The target is a metallophosphoesterase from Deinococci.

Target sequence: MASPLRIVALGDVHGQWARVWAALRAAGAADATCEPTPAVRRGGLQVVLSGDLVHYKDAESYALAAGTERFDASDPKHLRRAARTQIRELHRFKAYAERSAGHVRVILGNHDEAVITGRYVLGTRGGLEHREFCPEVGGLPLPDELAAWFATFPRTLALADVHFAHAGPLPGMSHYDDFFYGDPDTKRWWRDKPELARQTGHRFGVYGHTVMPKGVHVDREHGFAMVDALAAREFLVLEVTGGTLEPNVVRF

Starting minibinder: MSKNEKLAEKLKKEFEKLLKEYEKELEKNKGKKVSSKEYEIQKKKQSQFQEILEALKKGGFYDLAKELLDILIDVTEKNPKNKLVIIV

In silico complex, binder last:
């Protein structure tokens, strides 16, 4: 009888590192000192992040990261502080991943790609523009070491016949075309065309990008989960035993 | 050509016209500091491009929309303070 495999899937990070560490501890993937546990190092426990490690989602998170009461995106001091906070947390997680014997993986998200290519800026409909990594307007460049690390993130991953991608099951939905990440079809497929998840050829799919404000969404009928739910303090655990796969939502 | 193909050609020509105007404006302002007012004007112009690209995509002309987007990125990349902002 083969040993069970557990896959922990964490949603889009967006600078929510305290929640990432709390989730990893709750999953038994990290200890109190941010070190990988024996389960991770041995490979019985695997960790996959759906990407988007950078860019806070709201002004309050930027203000906290910049150490200010109110974030001013036109102030280079605020941009650099927000960048430095993210850089520090990225180095910490990178070190954890490097000590995990290859059992911690990150899927490339559209925010990660925008930062390492540097050809355009992402923004929210509320007018928040993610310029902290744009040196030309007073931000800091993402350090070369971190940019090289981001460049290693796969766009898709198959693990234990589970498909992982940032946005969705089809190549057009997991592609990193700068224009199509904001496409309503890319964000609404999970409700409007959930049958697309059956077209990957894998027994289950795990996708981020679309915010899940009520927590991780599991669609057992169509065999997938939407995991962009760190803000709701939930993550996914896949239990793989003797040819069975059981998705479990964990509140933390 | 079909009705949809005629619409795509019209949208492409509109995009190209706006792009030529935008390129001239970017060249005039090359190296200059961007004011808050100029920033808002540039965001409105970029929104016009994105509306055309969305219409092409909804019409099924994904390859053309991608080609035009790549050209727009190339143009805005040459003026780092005026990089394209993509709403996500």

All structures and binding outcomes here are computed, and none has been tested experimentally.

## Design 1: Two helices and the strand

Problem: The binder's E54 (helix 2) rests on target F179, and its strand residue I87 on target G123, T124 and R125. L53 (helix 2) and L69 (helix 3) lack steady partners. What do L53T, E54Y, L69F and I87E do?

Solution: Predicted binding is much stronger, making this the incumbent, the design that further substitutions build on. T53, Y54 and F69 all pack against target F179, and Y54 hydrogen-bonds to the backbone of F179 and D183. E87 only grazes its neighbors, so enclosing F179 is the likelier source of the gain.

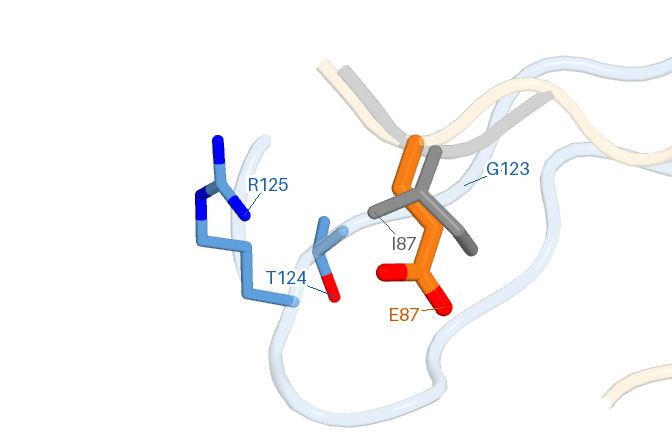
I87E beside target G123, T124 and R125, with the old side chain gray, the new one orange and the target blue. Here and below, any dashes link polar atoms that lie close in one sampled model; the description keeps to bonds found in a majority of the models.

## Design 2: Two lysines and the terminus

Problem: Binder K43 (helix 2) and K83 (loop) form salt bridges with target E129 and E136. I73 (helix 3) touches target R119, and the terminal V88 meets L122 and G123. How do K43H, I73V, K83A and V88N fare?

Solution: The set is computed to be very unfavorable, and the incumbent stays. No reliable binding pose emerges, perhaps because two charge pairs and some hydrophobic surface go at once.

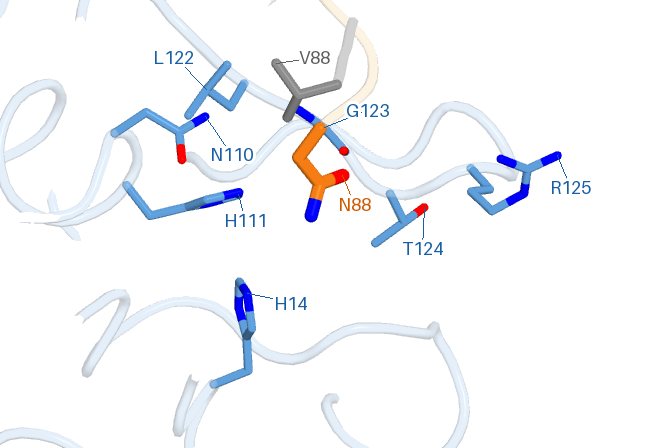
V88N among target H111, L122, G123 and T124.

## Design 3: Helix 2 and the tail

Problem: Binder Y54 and K57 both engage target F179 and D183, while I86 and V88 share target L122. What follows from Y54H, K57A, I86N and V88Q?

Solution: Predicted binding is far weaker, and the design is dropped. It cannot be placed with confidence, but polar amides are plausibly poor company for the target's leucine.

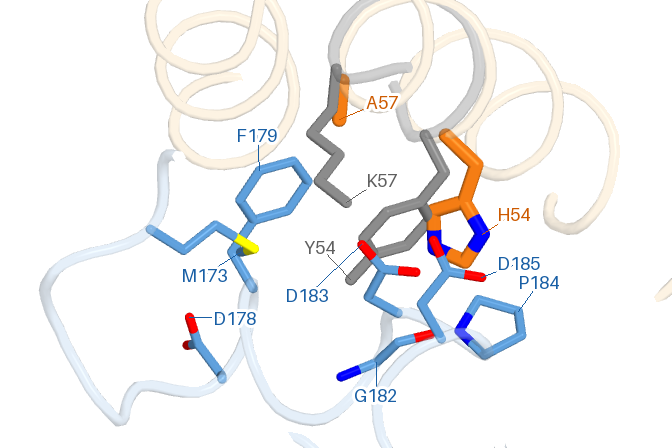
Y54H and K57A, overlaid on the incumbent's pose, near target F179, G182 and D183.

## Design 4: Polar side chains

Problem: Binder Y54, K57 and F69 surround target F179, and loop residue P80 touches target E136. What happens with Y54Q, K57R, F69H and P80D?

Solution: The incumbent holds, as predicted binding is much weaker and the pose uncertain. F179 may lose its aromatic cover, and D80 could repel target E136.

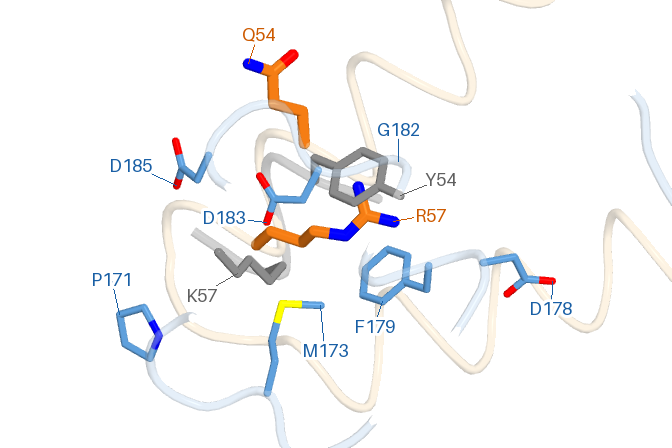
Y54Q and K57R, overlaid on the incumbent's pose, near target F179, D183 and D185.

## Design 5: Helix 3 and the following loop

Problem: In helix 3, A65 and K66 touch target F179, and K66 also pairs with D177 and D178. Binder K81 skims target R131, E136 and V137. What comes of A65G, K66R and K81Y?

Solution: Predicted binding is stronger, and all three carry forward. R66 keeps both salt bridges, G65 scarcely reaches F179, and Y81 settles against target V137. That new hydrophobic contact may help, though its share cannot be separated.

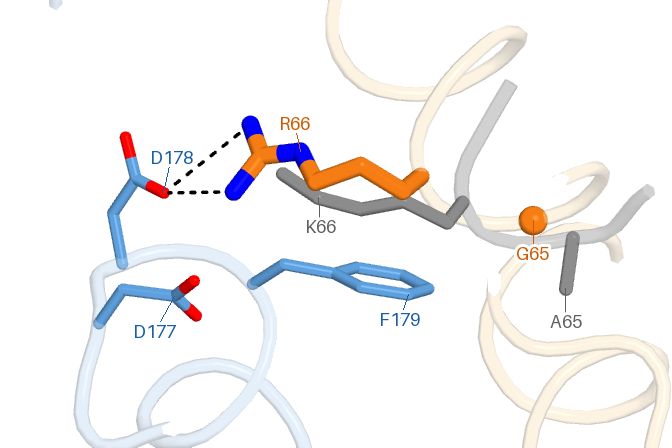
K66R and A65G beside target D177, D178 and F179.

## Design 6: Three charged positions

Problem: Binder K43 pairs with target E129, and E77 (helix 3) with target R119. Its neighbor K78 has no regular partner. How do K43L, E77D and K78E work out?

Solution: They are computed to be strongly unfavorable and are discarded. None of the new residues holds a steady contact, so the two lost salt bridges are the likely cost.

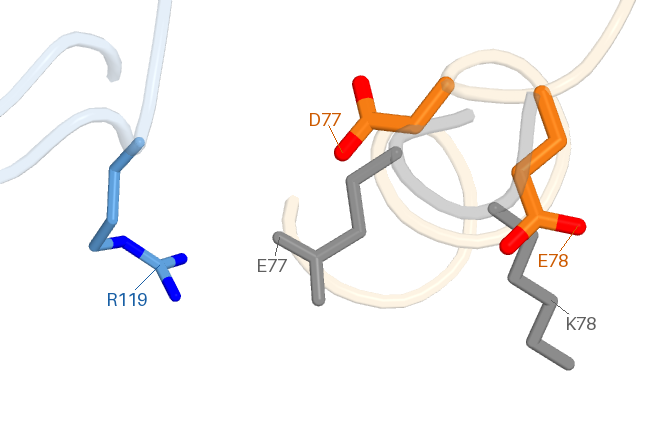
E77D and K78E near target R119.

## Design 7: A proline and two arginines

Problem: In helix 2, Y39 hydrogen-bonds to target E129 and R131, and K58 pairs with target D183 and D185. Binder K83 bridges to E136, while E87 makes only glancing contacts. What about Y39P, K58R, K83R and E87S?

Solution: Predicted binding is weaker, leaving the incumbent in place. The arginines keep the bridges to D183 and E136, but the one to D185 goes. P39 loses all of tyrosine's contacts, which probably matters more.

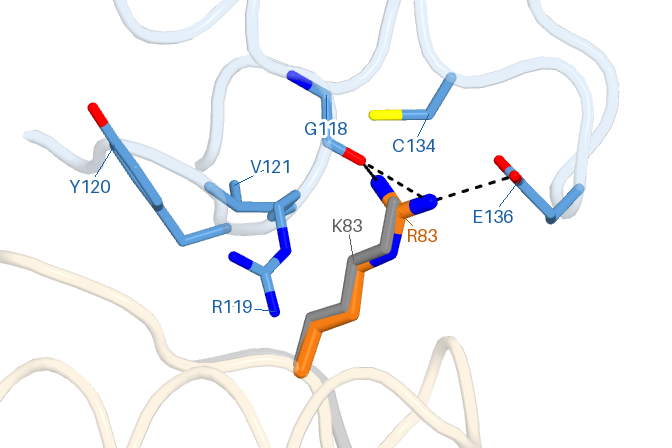
K83R with target G118, V121 and E136.

## Design 8: Resizing the rings

Problem: Binder Y54 and F69 flank target F179, while I73 and D74 engage target R119. Where do Y54W, F69L, I73M and D74S lead?

Solution: To much weaker predicted binding, so none is kept. W54 leaves F179, L69 hardly reaches it, and binder T53 and K57 lose it too. S74 holds R119 by a hydrogen bond instead of a salt bridge. Uncovering F179 seems the main trouble.

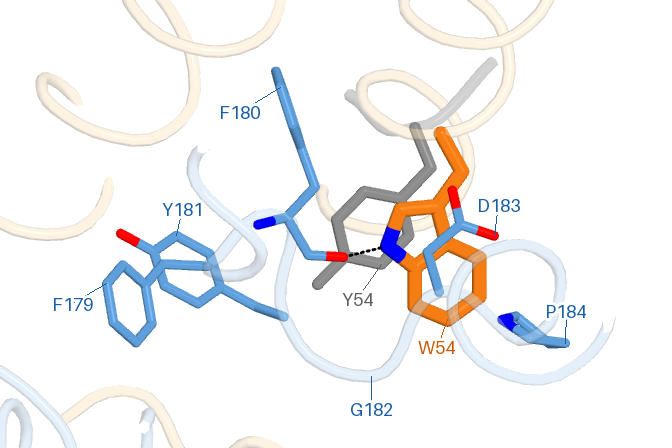
Y54W beside target F179, G182, D183 and P184.

## Design 9: Acids and a loop proline

Problem: Binder E16 (helix 1), V34 (loop) and D70 (helix 3) have no lasting target contacts, whereas E77 pairs with target R119. What do E16D, V34P, D70Q and E77D bring?

Solution: The combination is computed to be favorable and becomes the incumbent. Q70 hydrogen-bonds to target D178, D77 keeps the R119 bridge, and D16 and P34 stay unengaged. An amide probably suits the acidic D178 better than another acid does. E77D also appeared in design 6, so it need not break the bridge by itself.

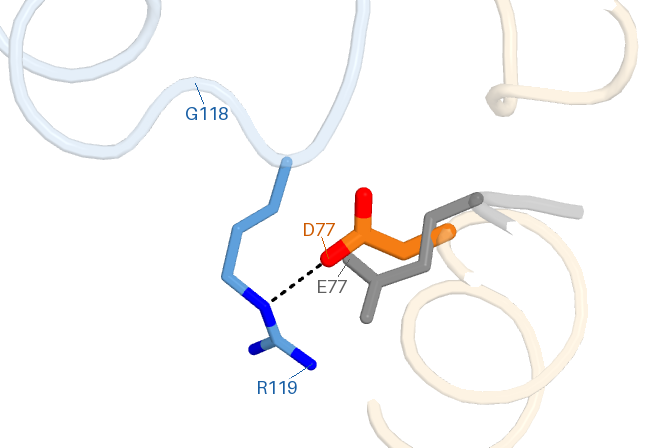
E77D next to target G118 and R119.

## Design 10: A hydroxyl, a ring and an amide

Problem: Binder Y54 bonds to the target backbone, F69 lies against D178 and F179, and Q70 bonds to D178. In the strand, V85 touches target E129. How do Y54F, F69V, Q70R and V85I compare?

Solution: Predicted binding is far weaker than the incumbent's, and they are set aside. V69 still touches F179, but F54 and I85 make only faint contact and R70 finds no partner. Lost hydrogen bonds and looser packing likely add up.

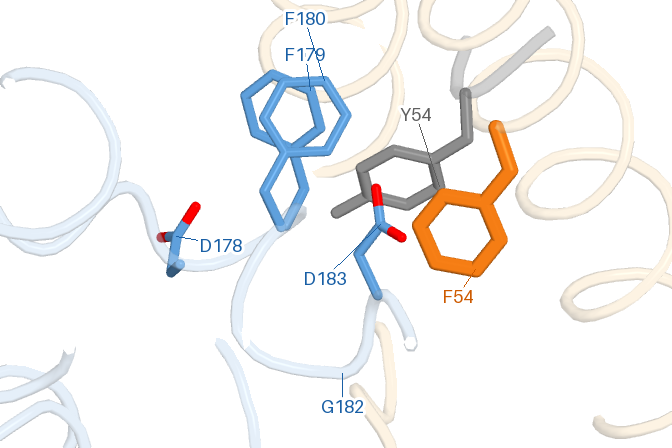
Y54F near target F179, G182 and D183.

## Design 11: A charge reversal

Problem: Binder R66 engages target H175, D177 and F179. I73 covers target R119 and Y120, and V88 makes a backbone hydrogen bond with target G123. What is the effect of R66E, I73L and V88P?

Solution: The trio is computed to be highly unfavorable and is rejected. L73 keeps its packing, but E66 sits close to D177, where repulsion is likely. P88 loses the G123 bond, consistent with proline's lack of a backbone NH.

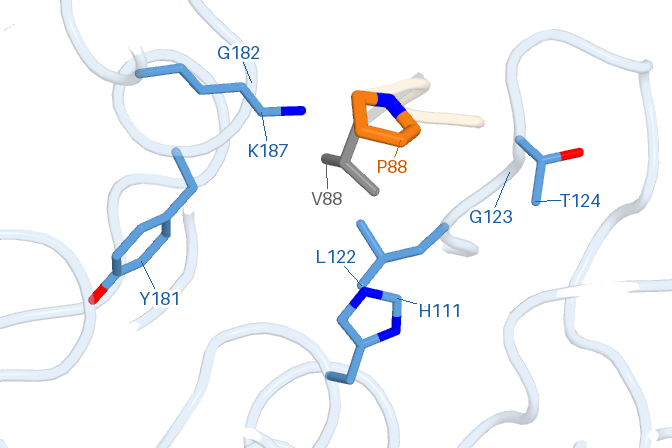
V88P among target L122, G123, G182 and K187.

## Design 12: Along helix 3

Problem: Binder K43, R66 and D74 form salt bridges with target E129, D177 and R119, respectively, and Q70 bonds to D178. What happens with K43R, R66Y, Q70N and D74E?

Solution: The incumbent remains, since predicted binding is weaker. R43 keeps its bridge and Y66 bonds to D178, but N70 loses contact and E74 only brushes R119. The new bond apparently cannot repay the salt bridges lost at 66 and 74.

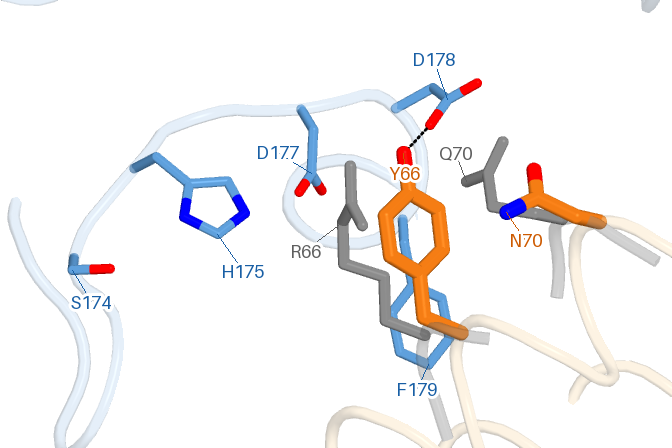
R66Y and Q70N by target H175, D177, D178 and F179.

## Design 13: Two phenylalanines, two reversions

Problem: Binder K45 (helix 2) has no steady partner, Y54 bonds to the target backbone, and D77 and E87 meet target R119 and R125. How do K45F, Y54F, D77E and E87I fare?

Solution: They are computed to be unfavorable and are not adopted. F45 stays unengaged, E77 keeps its bridge, and I87 packs along target G123 to R125. F54 retains the ring's packing without the hydrogen bonds, suggesting that tyrosine's hydroxyl matters.

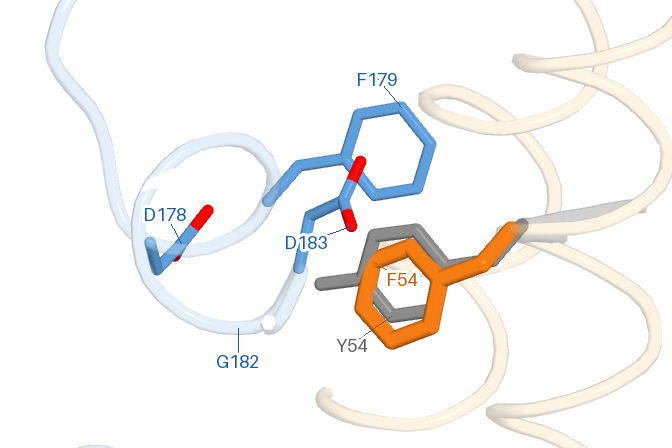
Y54F against target F179, G182 and D183.

## Design 14: Redistributing bulk

Problem: Binder K43 and V85 share target E129, Y54 lies across F179, G182 and D183, and E87 touches R125. What do K43R, Y54A, V85F and E87V do?

Solution: Predicted binding is much weaker, so the incumbent stands. R43 and V87 keep their partners, and F85 spreads onto target V121 to G123. A54, however, loses all steady contact, which probably outweighs the extra strand packing.

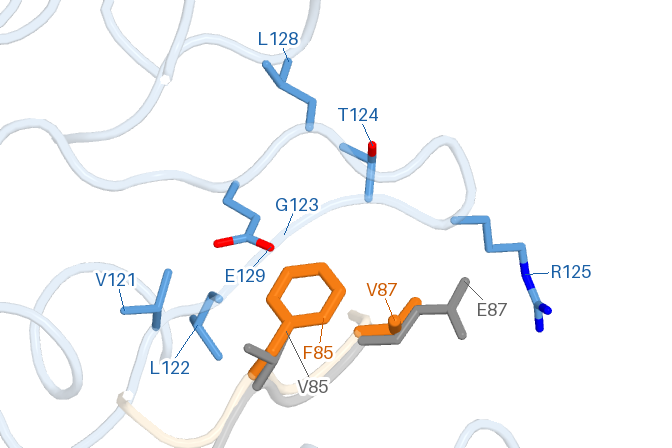
V85F and E87V along target V121, G123, R125 and E129.

## Design 15: Three hydrophobic substitutions

Problem: Binder Y39 bonds to target E129 and R131, V85 touches E129, and I86 nestles against Y120 and L122. What results from Y39F, V85F and I86L?

Solution: The design is computed to be very unfavorable and goes no further. L86 preserves its contacts and F85 adds some, while F39 and binder Q70 lose their hydrogen bonds. Those losses may contribute, but the contacts do not fully explain so large a drop.

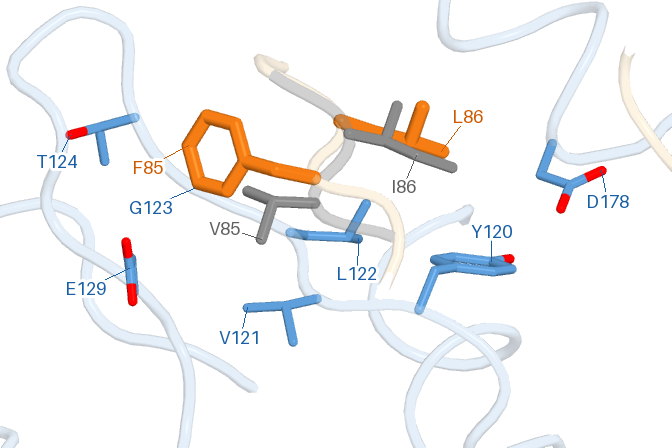
I86L and V85F beside target Y120, V121, L122 and E129.

## Design 16: The strand and its approach

Problem: Binder K83 bonds to the backbone of target G118 and pairs with E136. I86 rests on target Y120 and L122, and E87 on R125. What about K83V, I86F and E87V?

Solution: Far weaker predicted binding leaves the incumbent unchanged. V83 loses both polar contacts, and F86 keeps its backbone bonds but leaves L122. Binder P80 also lets go of E136, hinting that the lysine anchors this loop.

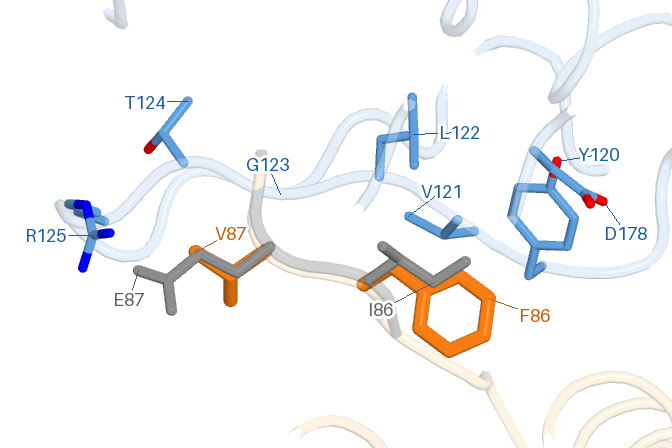
I86F and E87V with target Y120, L122 and R125.

## Design 17: Helix 3 and the tail

Problem: Binder R66 pairs with target D177, while L84 and I86 make backbone hydrogen bonds with the target's strand. How do R66N, L84E and I86M turn out?

Solution: Predicted binding is much weaker, and the substitutions are dropped. With no dependable pose, one can only suspect that removing the positive charge and altering the tail disturbs two patches together.

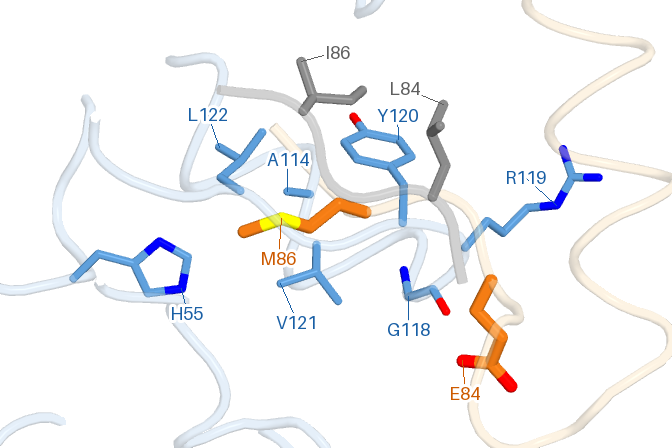
I86M and L84E, overlaid on the incumbent's pose, near target Y120, V121 and L122.

## Design 18: Relocating aromatics

Problem: Binder Y62 (helix 3) covers target G172, M173, S174 and F179, and G65 skims F179. K43 pairs with target E129, and I73 touches R119 and Y120. What follows from K43F, Y62M, G65A and I73Y?

Solution: They are computed to be strongly unfavorable, and the incumbent stays. A65 reaches F179 and Y73 bonds to target D178, but M62 retains only G172. F43 gives up the salt bridge, and binder Y39 loses its hydrogen bonds. These losses presumably dominate.

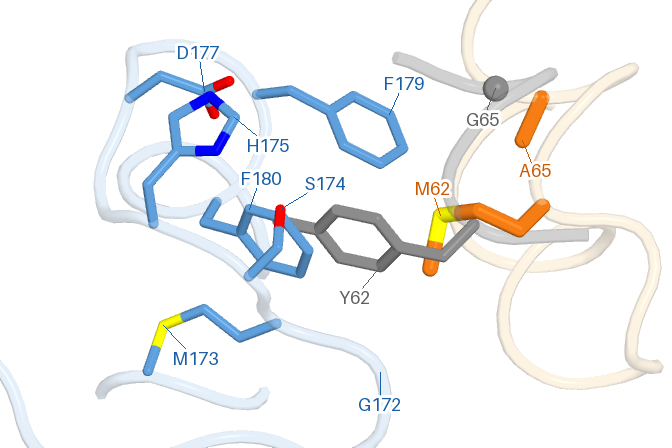
Y62M and G65A near target G172, M173, S174 and F179.

## What the target wants

Design 9 is the best overall, with much stronger predicted binding than the start. It combines the substitutions of designs 1, 5 and 9.

Final sequence: MSKNEKLAEKLKKEFDKLLKEYEKELEKNKGKKPSSKEYEIQKKKQSQFQEITYALKKGGFYDLGRELFQILIDVTDKNPYNKLVIEV

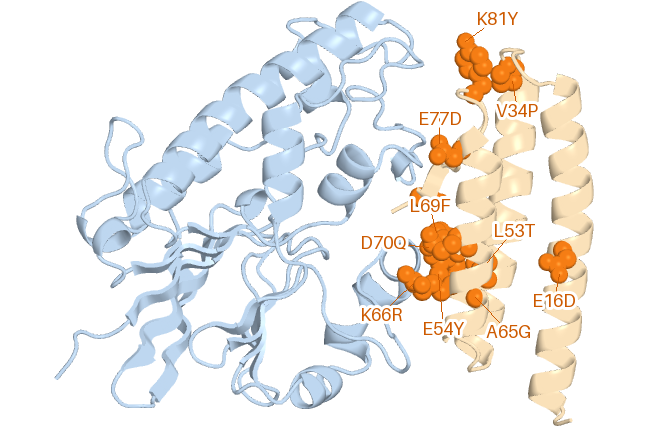
The final complex, with the target pale blue, the binder pale orange and side chains that differ from the start as orange spheres.

The predictions favor surrounding target F179 with binder T53, Y54, K57, Y62, R66 and F69. Tyrosine suits position 54, apparently because it offers both a ring and a hydroxyl. Every design that replaced Y54 or F69 has weaker predicted binding, although substitutions always came in groups, so each single preference is an inference.

They also favor a tail whose backbone pairs with target V121 and G123 through positions 84, 86 and 88, with the branched, hydrophobic I86 and V88 against target L122.

Around these patches, the favored binder complements the target's polar groups: positive side chains at 43, 66 and 83 for target E129, D177 and E136, acids at 74 and 77 for R119, glutamine at 70 for D178, and tyrosine at 39 for E129 and R131. The predictions argue against uncovering F179, putting an acid beside D177, placing polar residues at 86 or 88 or proline at 88, and trading salt bridges and hydrogen bonds for hydrophobic bulk.